The starting design is a 94-residue helical minibinder set against a bacterial pyridoxamine 5'-phosphate oxidase N-terminal domain-containing protein. All the structures and binding effects described here are computed, and none has been measured.

Target sequence: MLSMNEVYECLKSCGTYFLATDDNGQPRVRPFGTVNIFEGKLYIQTGKSKNVSKQIQKNARVEVCASKGPEWIRVEGELVRDDRREPKVDMLEHYPDLKKMYSADDENTEVLYFKNATATFYSFTAAPKVVKF

Starting binder sequence: MSDEEKNMAPEMRAALVEVVAAHDGSPYKDPEDLRQIRKGMRMFDAEYRRADPAERKEEFKSLLIFLAEFEAFQDDLDAFFRMQAAVRRLAASN

Folding the sequences together gives this model.
């Protein structure tokens, strides 16, 4: 849990991170801003209607990149959709302004957690630090 | 300019103009998304005007997260960065 918490804190502190997905062989990347730990898993949020959601469902292997000054983090892994109400409620309580668009009880709100993930912390001066979860 | 937009705080209205321009300059622009952007920014304006300065910092983070949900800003990074700059300028004025 300490290792995943460091990944969470890093992504949260960056604010915006960029999620890369596979679109039938074409890499796609877009900004994301949500991250939370729930039941010992690292969650992100989107909507089922989004292109990114459809891409993840076809190929769950993704990568996140975020930078903060001279340092950056990469997180690679698989994203798993969680259709339960509880993790959706948890996400929306941490990002309540998303309730302007999303509800834990609608058919669109989607939360996903990382599985078999490897996070690597980089700088220009030190060896990378690796965290698996 | 709608009557609702005339009632926005001047700095929020200026940000709205920039966000709309960023959206409309994207090949991924969408009229329904634009309606939702305008509606959402009016709601954030109401929250912004009621908020203490310390609370406003969190409101600007939430605005950025909200706007990043729209296709123009997800699929066109130039549009995203123009929008992000507008939100950051709004935040810097507070």
């Amino acid at each position: 849990m300490l290792s995943m918490n460091e990944v969470y804190e890093c992504l949260k502190s960056c604010g915006t991170y960029f999620l890369a997905t596979d679109d039938n062989g074409q890499p796609r990347v877009r900004p994301f801003g949500t991250v939370n730990i729930f039941e010992g898993k690292l969650y992100i949020q989107t909507g089922k209607s989004k292109n990114v959601s459809k891409q993840i469902q076809k190929n769950a292997r993704v990568e996140v990149c975020a930078s903060k000054g001279p340092e950056w983090i990469r997180v690679e892994g698989e994203l798993v959709r969680d259709d339960r109400r509880e993790p959706k409620v948890d996400m929306l309580e941490h990002y309540p302004d998303l309730k302007k668009m999303y509800s834990a009880d609608d058919e669109n709100t989607e939360v996903l957690y990382f599985k078999n993930a490897t996070a690597t912390f980089y700088s220009f001066t030190a060896a990378p630090k690796v965290v698996k979860f | 300019m709608s009557d609702e937009e005339k009632n926005m705080a001047p700095e929020m209205r200026a940000a709205l103009v920039e966000v709309v321009a960023a959206h409309d300059g994207s090949p991924y622009k969408d009229p329904e998304d634009l309606r939702q952007i305008r509606k959402g920014m009016r709601m954030f304006d109401a929250e912004y005007r009621r908020a203490d300065p310390a609370e406003r910092k969190e409101e600007f983070k939430s605005l950025l997260i909200f706007l990043a949900e729209f296709e123009a800003f997800q699929d066109d990074l130039d549009a995203f960065f123009r929008m992000q700059a507008a939100v950051r300028r709004l935040a810097a004025s507070n």

Helix 4 of the binder runs through the middle of the interface. Its I65 rests on target G33, Y95 and L98, while its F66 and the nearby loop residue F70 lean on target M101. Binder E69 hydrogen-bonds to target Y102 and makes a backbone hydrogen bond with target K50. To one side, binder M43, F44, E47, E59 and S62 gather around the target's charged D97 and K100. Elsewhere, binder E71 and D75 hydrogen-bond to target N51, and binder Q74, F80 and F81 meet the target's strands at R30, P31 and F18, respectively. Each round alters the current lead, meaning the best design so far, and is judged against it.

The first round is F73Y, and the variant is predicted to associate with the target about as readily as the starting design. This helix 5 phenylalanine only grazes target P31, and tyrosine does the same. The added hydroxyl seems to find nothing useful to do, and F73 stays.

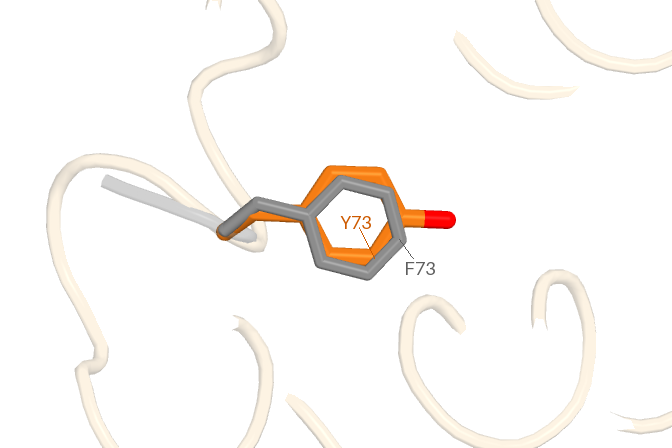
Close-up of F73Y, with the old side chain gray and the new one orange; target residues, blue in these close-ups, are too distant to be drawn here. Each close-up shows one of several predicted models, with close polar atoms joined by dashes; a bond that most other predictions lack is treated as absent in the text.

Given the next swap, Q84Y, the variant is expected to fall short of the current lead in binding. The glutamine, on helix 6, brushes target T16. With tyrosine there is no reliable bound pose, so contacts cannot explain the loss. Q84 is kept.

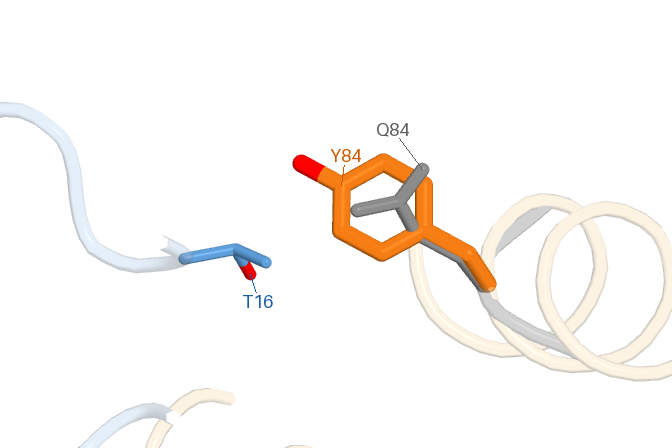
Q84Y near target T16, with the variant laid onto the earlier design's pose.

Round three makes E59R, and predicted affinity goes up. The helix 4 glutamate holds a negative charge close to target D97, which is also negative. Arginine makes no lasting target contact in this model, so the gain plausibly comes from removing repulsion. Binder F66 also gains contact with target K100, and binder L77 with target P31. The variant becomes the current lead.

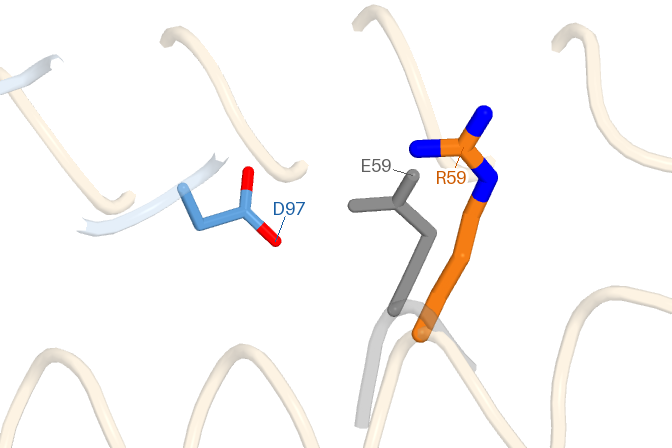
E59R beside target D97.

With E69R, the design ranks far below the current lead in predicted binding. Besides its hydrogen bonds, the helix 4 glutamate nestles against target L98, M101 and Y102. The arginine variant cannot be placed with confidence, so we can only infer that a longer, positive side chain fits this site poorly. The swap is dropped.

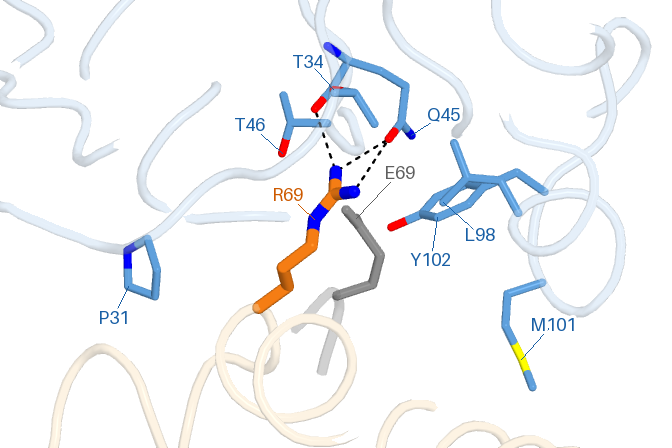
E69R among target P31, T34, Q45, T46, L98, M101 and Y102.

Where F66Y and E69M are made together on helix 4, modelled affinity is roughly preserved. Tyrosine at 66 keeps contact with target K100 but loses M101. Methionine at 69 retains the backbone bond with target K50 and still touches target Y102, but gives up the hydrogen bond to that ring and the packing on target L98 and M101. The thinner contacts do not explain the even result, and one swap could be masking the other. Neither is carried forward.

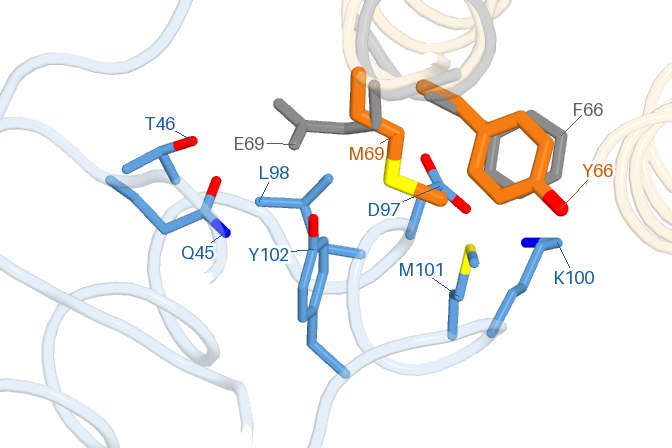
F66Y and E69M with target Q45, T46, D97, L98, K100, M101 and Y102.

Round six pairs S62G with E69Q, again on helix 4, and the computed effect on binding is strongly favorable. Glycine gives up the serine's hydrogen bond to target D97 and hardly reaches that residue, while binder I65 loses touch with target G33. Glutamine keeps all the glutamate's contacts and adds a hydrogen bond to target Q45.

Glutamine has nearly the shape of glutamate, but it is neutral and can donate hydrogen bonds as well as accept them. It may therefore be easier to tuck against target L98 and M101, since pulling a charge out of water is costly. The swaps are not tested separately, however, so the credit belongs to the pair. Both enter the current lead.

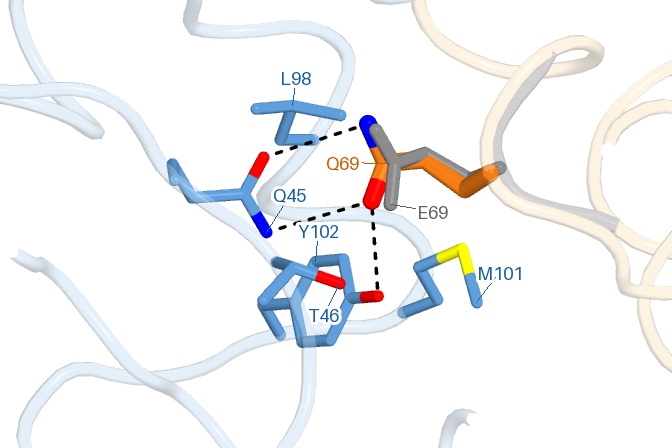
E69Q surrounded by target Q45, T46, L98, M101 and Y102.

Next is D3E, and this variant is predicted to bind about as readily as the current lead. Neither acid makes steady contact with the target from this spot on helix 1. Binder I65 regains target G33 without evident benefit, a reminder that small contacts can come and go between models. D3 stays.

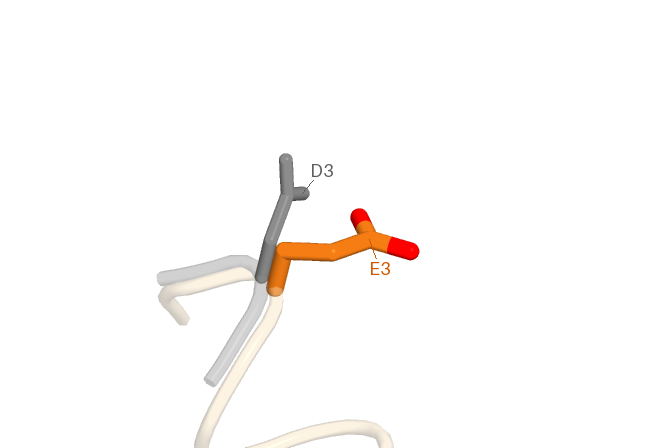
D3E, with no target residue near enough to be drawn.

The M43G variant is expected to bind less well than the current lead. Methionine on helix 3 lies against target K100, whose long hydrocarbon stem offers a packing surface despite its charged tip. Glycine loses that contact and may also loosen the helix. A new contact between binder F80 and target T16 does not appear to compensate, and M43 is retained.

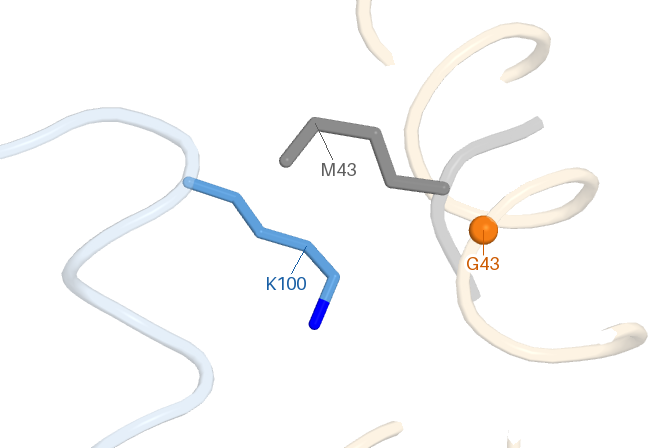
M43G next to target K100.

In round nine, I65Y, predicted affinity goes down. The helix 4 isoleucine sits on target Y95 and L98, whereas tyrosine touches target G33 and Y95 and leaves L98. A compact, branched side chain probably fills this nonpolar spot better than a long, flat ring with a polar tip. The current lead keeps I65.

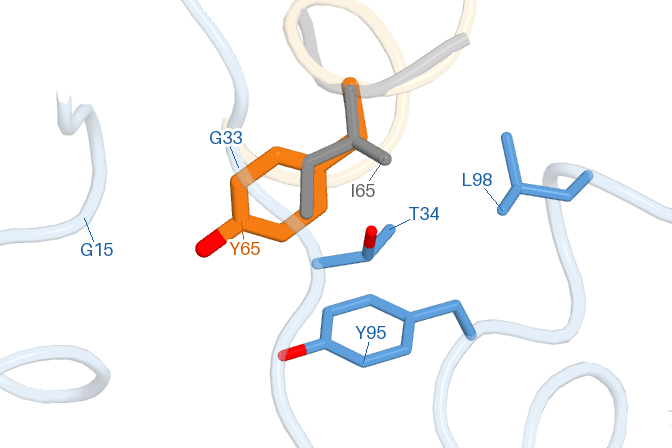
I65Y with target G15, G33, T34, Y95 and L98.

With A68M, the design ranks above the current lead in modelled binding. Alanine, on helix 4, has no steady hold on the target, but methionine reaches target P31, F32 and G33, and binder I65 picks up G33 again. The flexible, nonpolar side chain seems to cover surface that alanine is too short to use. M68 joins the current lead.

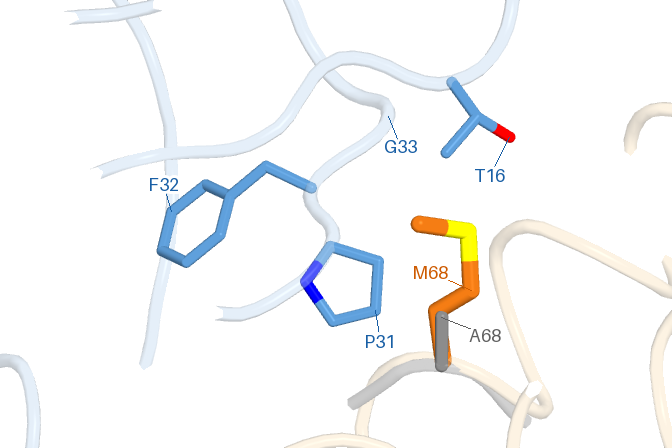
A68M facing target T16, P31, F32 and G33.

When R88E is made, computed affinity holds about level. Neither residue engages the target from this position on helix 6, which is probably why even a charge reversal matters so little. R88 remains.

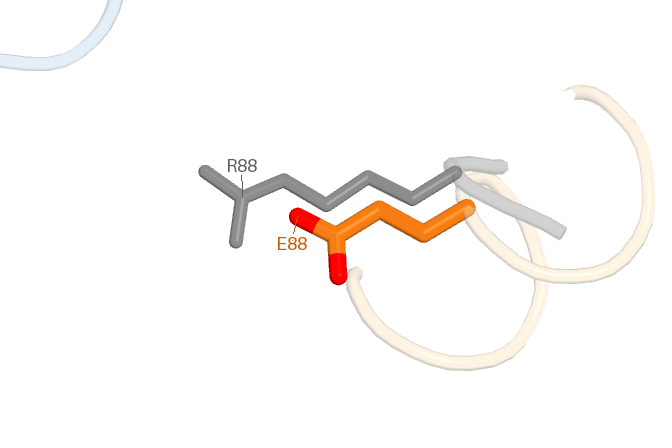
R88E, with no target residue within drawing distance.

Round twelve is R59L, and its predicted effect on binding is favorable. In the current lead, the arginine has come to form a salt bridge with target D97, but it also lies near the positive target K100. Leucine makes no persistent contact with either. With opposite target charges so close together, a binder charge of either sign may meet some repulsion from this position. A neutral residue that suits a helix avoids the problem, which would fit leucine outranking arginine and arginine outranking glutamate. L59 is carried forward.

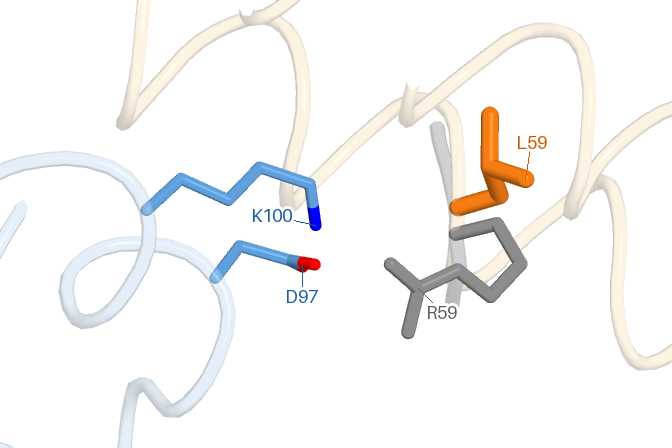
R59L near target D97 and K100.

The D75T variant is predicted to associate less readily than the current lead. Aspartate on helix 5 hydrogen-bonds to target N51, and threonine fails to keep that contact. The effect spreads: binder E71 loses both its bond and its packing with N51, and binder Q69 loses its bond to target Q45. These polar contacts appear to depend on one another. The swap is set aside.

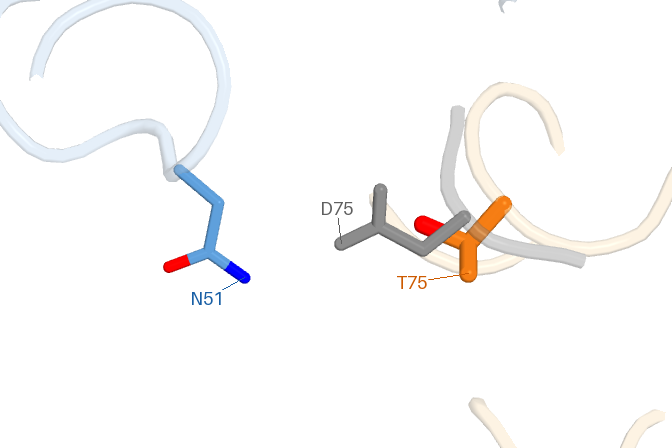
D75T beside target N51.

Given D75H at the same position, binding is expected to fall far short of the current lead. Histidine only skims target N51, and the same contacts of binder E71 and Q69 disappear. Binder E71 now forms a salt bridge with target K50, and binder M68 recovers an intermittent contact with target G33, but these evidently do not make up the loss. Both results at 75 suggest that N51 is best met by a short carboxylate, so D75 stays.

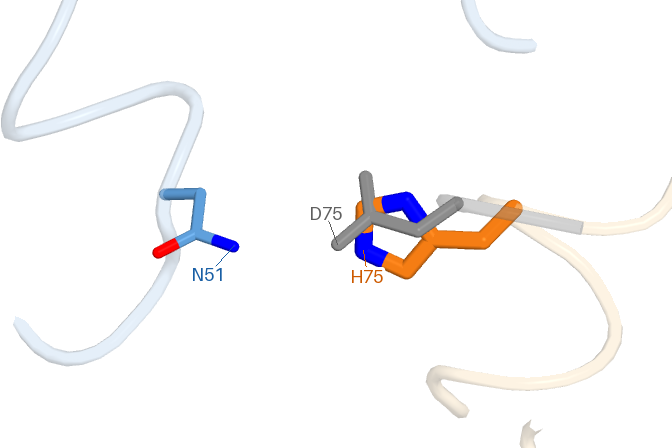
D75H beside target N51.

For the paired swaps E47Y and E71K, predicted affinity drops sharply. On helix 3, tyrosine removes an acid near target D97 but also forfeits the salt bridge to target K100. On helix 5, lysine loses the hydrogen bond and packing with target N51. Neither new residue settles on the target. Binder Q69 also lets go of target Q45, binder Q74 shifts from target R30 to K50, and binder M68 touches target G33. The lost polar contacts are a likely cause, though the blame cannot be divided between the swaps. Both are dropped.

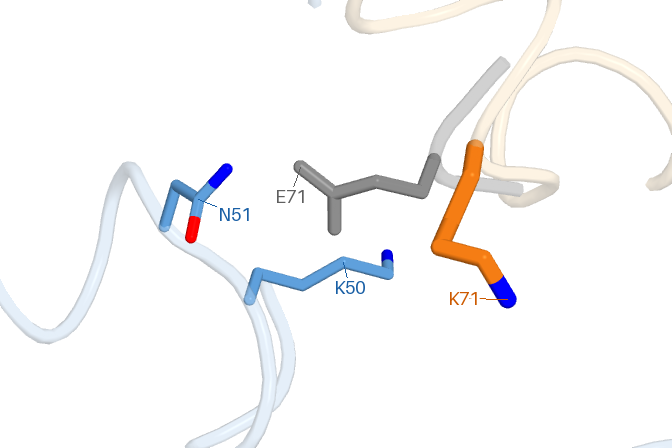
E71K with target K50 and N51.

With F70R and F81M together, the design ranks far below the current lead in computed binding. Arginine in the loop after helix 4 still lies against target M101, as the phenylalanine does, but binder Q69 loses its contact with that residue. On helix 6, F81 by now only brushes target F18, methionine makes no steady contact, and binder L77 comes away from target P31. A charge may be a poor substitute for a ring beside M101, although either swap could be responsible. Neither is kept.

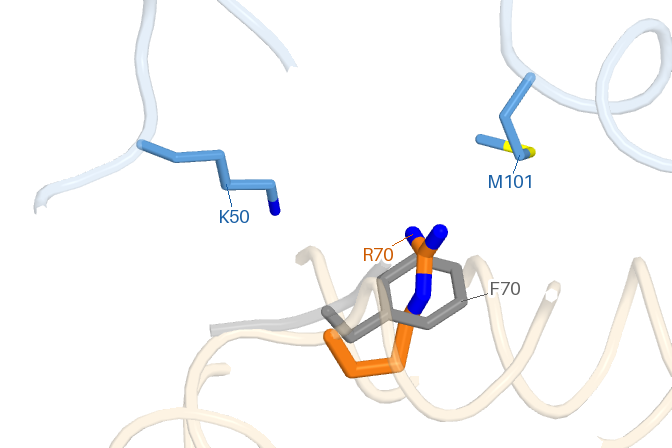
F70R with target K50 and M101.

The best design overall is the lead from round twelve, which differs from the start by E59L, S62G, A68M and E69Q. It ranks far above the start in predicted binding, and its interface is modelled with confidence.

Its sequence is: MSDEEKNMAPEMRAALVEVVAAHDGSPYKDPEDLRQIRKGMRMFDAEYRRADPAERKELFKGLLIFLMQFEAFQDDLDAFFRMQAAVRRLAASN

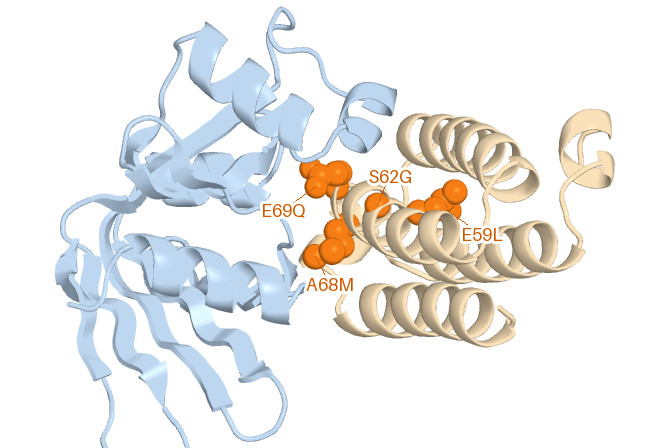
The whole final complex, with the target pale blue, the binder pale orange and the side chains that differ from the start shown as orange spheres.

Against this target, the predictions favor a largely uncharged core built on binder helix 4. That means a branched aliphatic residue at 65 against target Y95 and L98, a long nonpolar one at 68 over target P31 and F32, and phenylalanines retained at 66 and 70 beside target M101. Glutamine at 69, bonding to target Q45, K50 and Y102, is favored in combination with glycine at 62.

Around this core, the best-ranked design keeps methionine at 43, phenylalanine at 44 and glutamate at 47 against target K100, with a neutral residue at 59. It holds target N51 with aspartate at 75 and glutamate at 71, and covers target R30 and P31 with binder Q74, L77 and F80.

The predictions argue against a charge at binder position 59, arginine at 69, tyrosine at 65 or 84, glycine at 43, the F70R and F81M pair, and swaps that break the hydrogen bonds to target N51. The swaps tried at 3, 73 and 88, which reach the target faintly or not at all, make little predicted difference.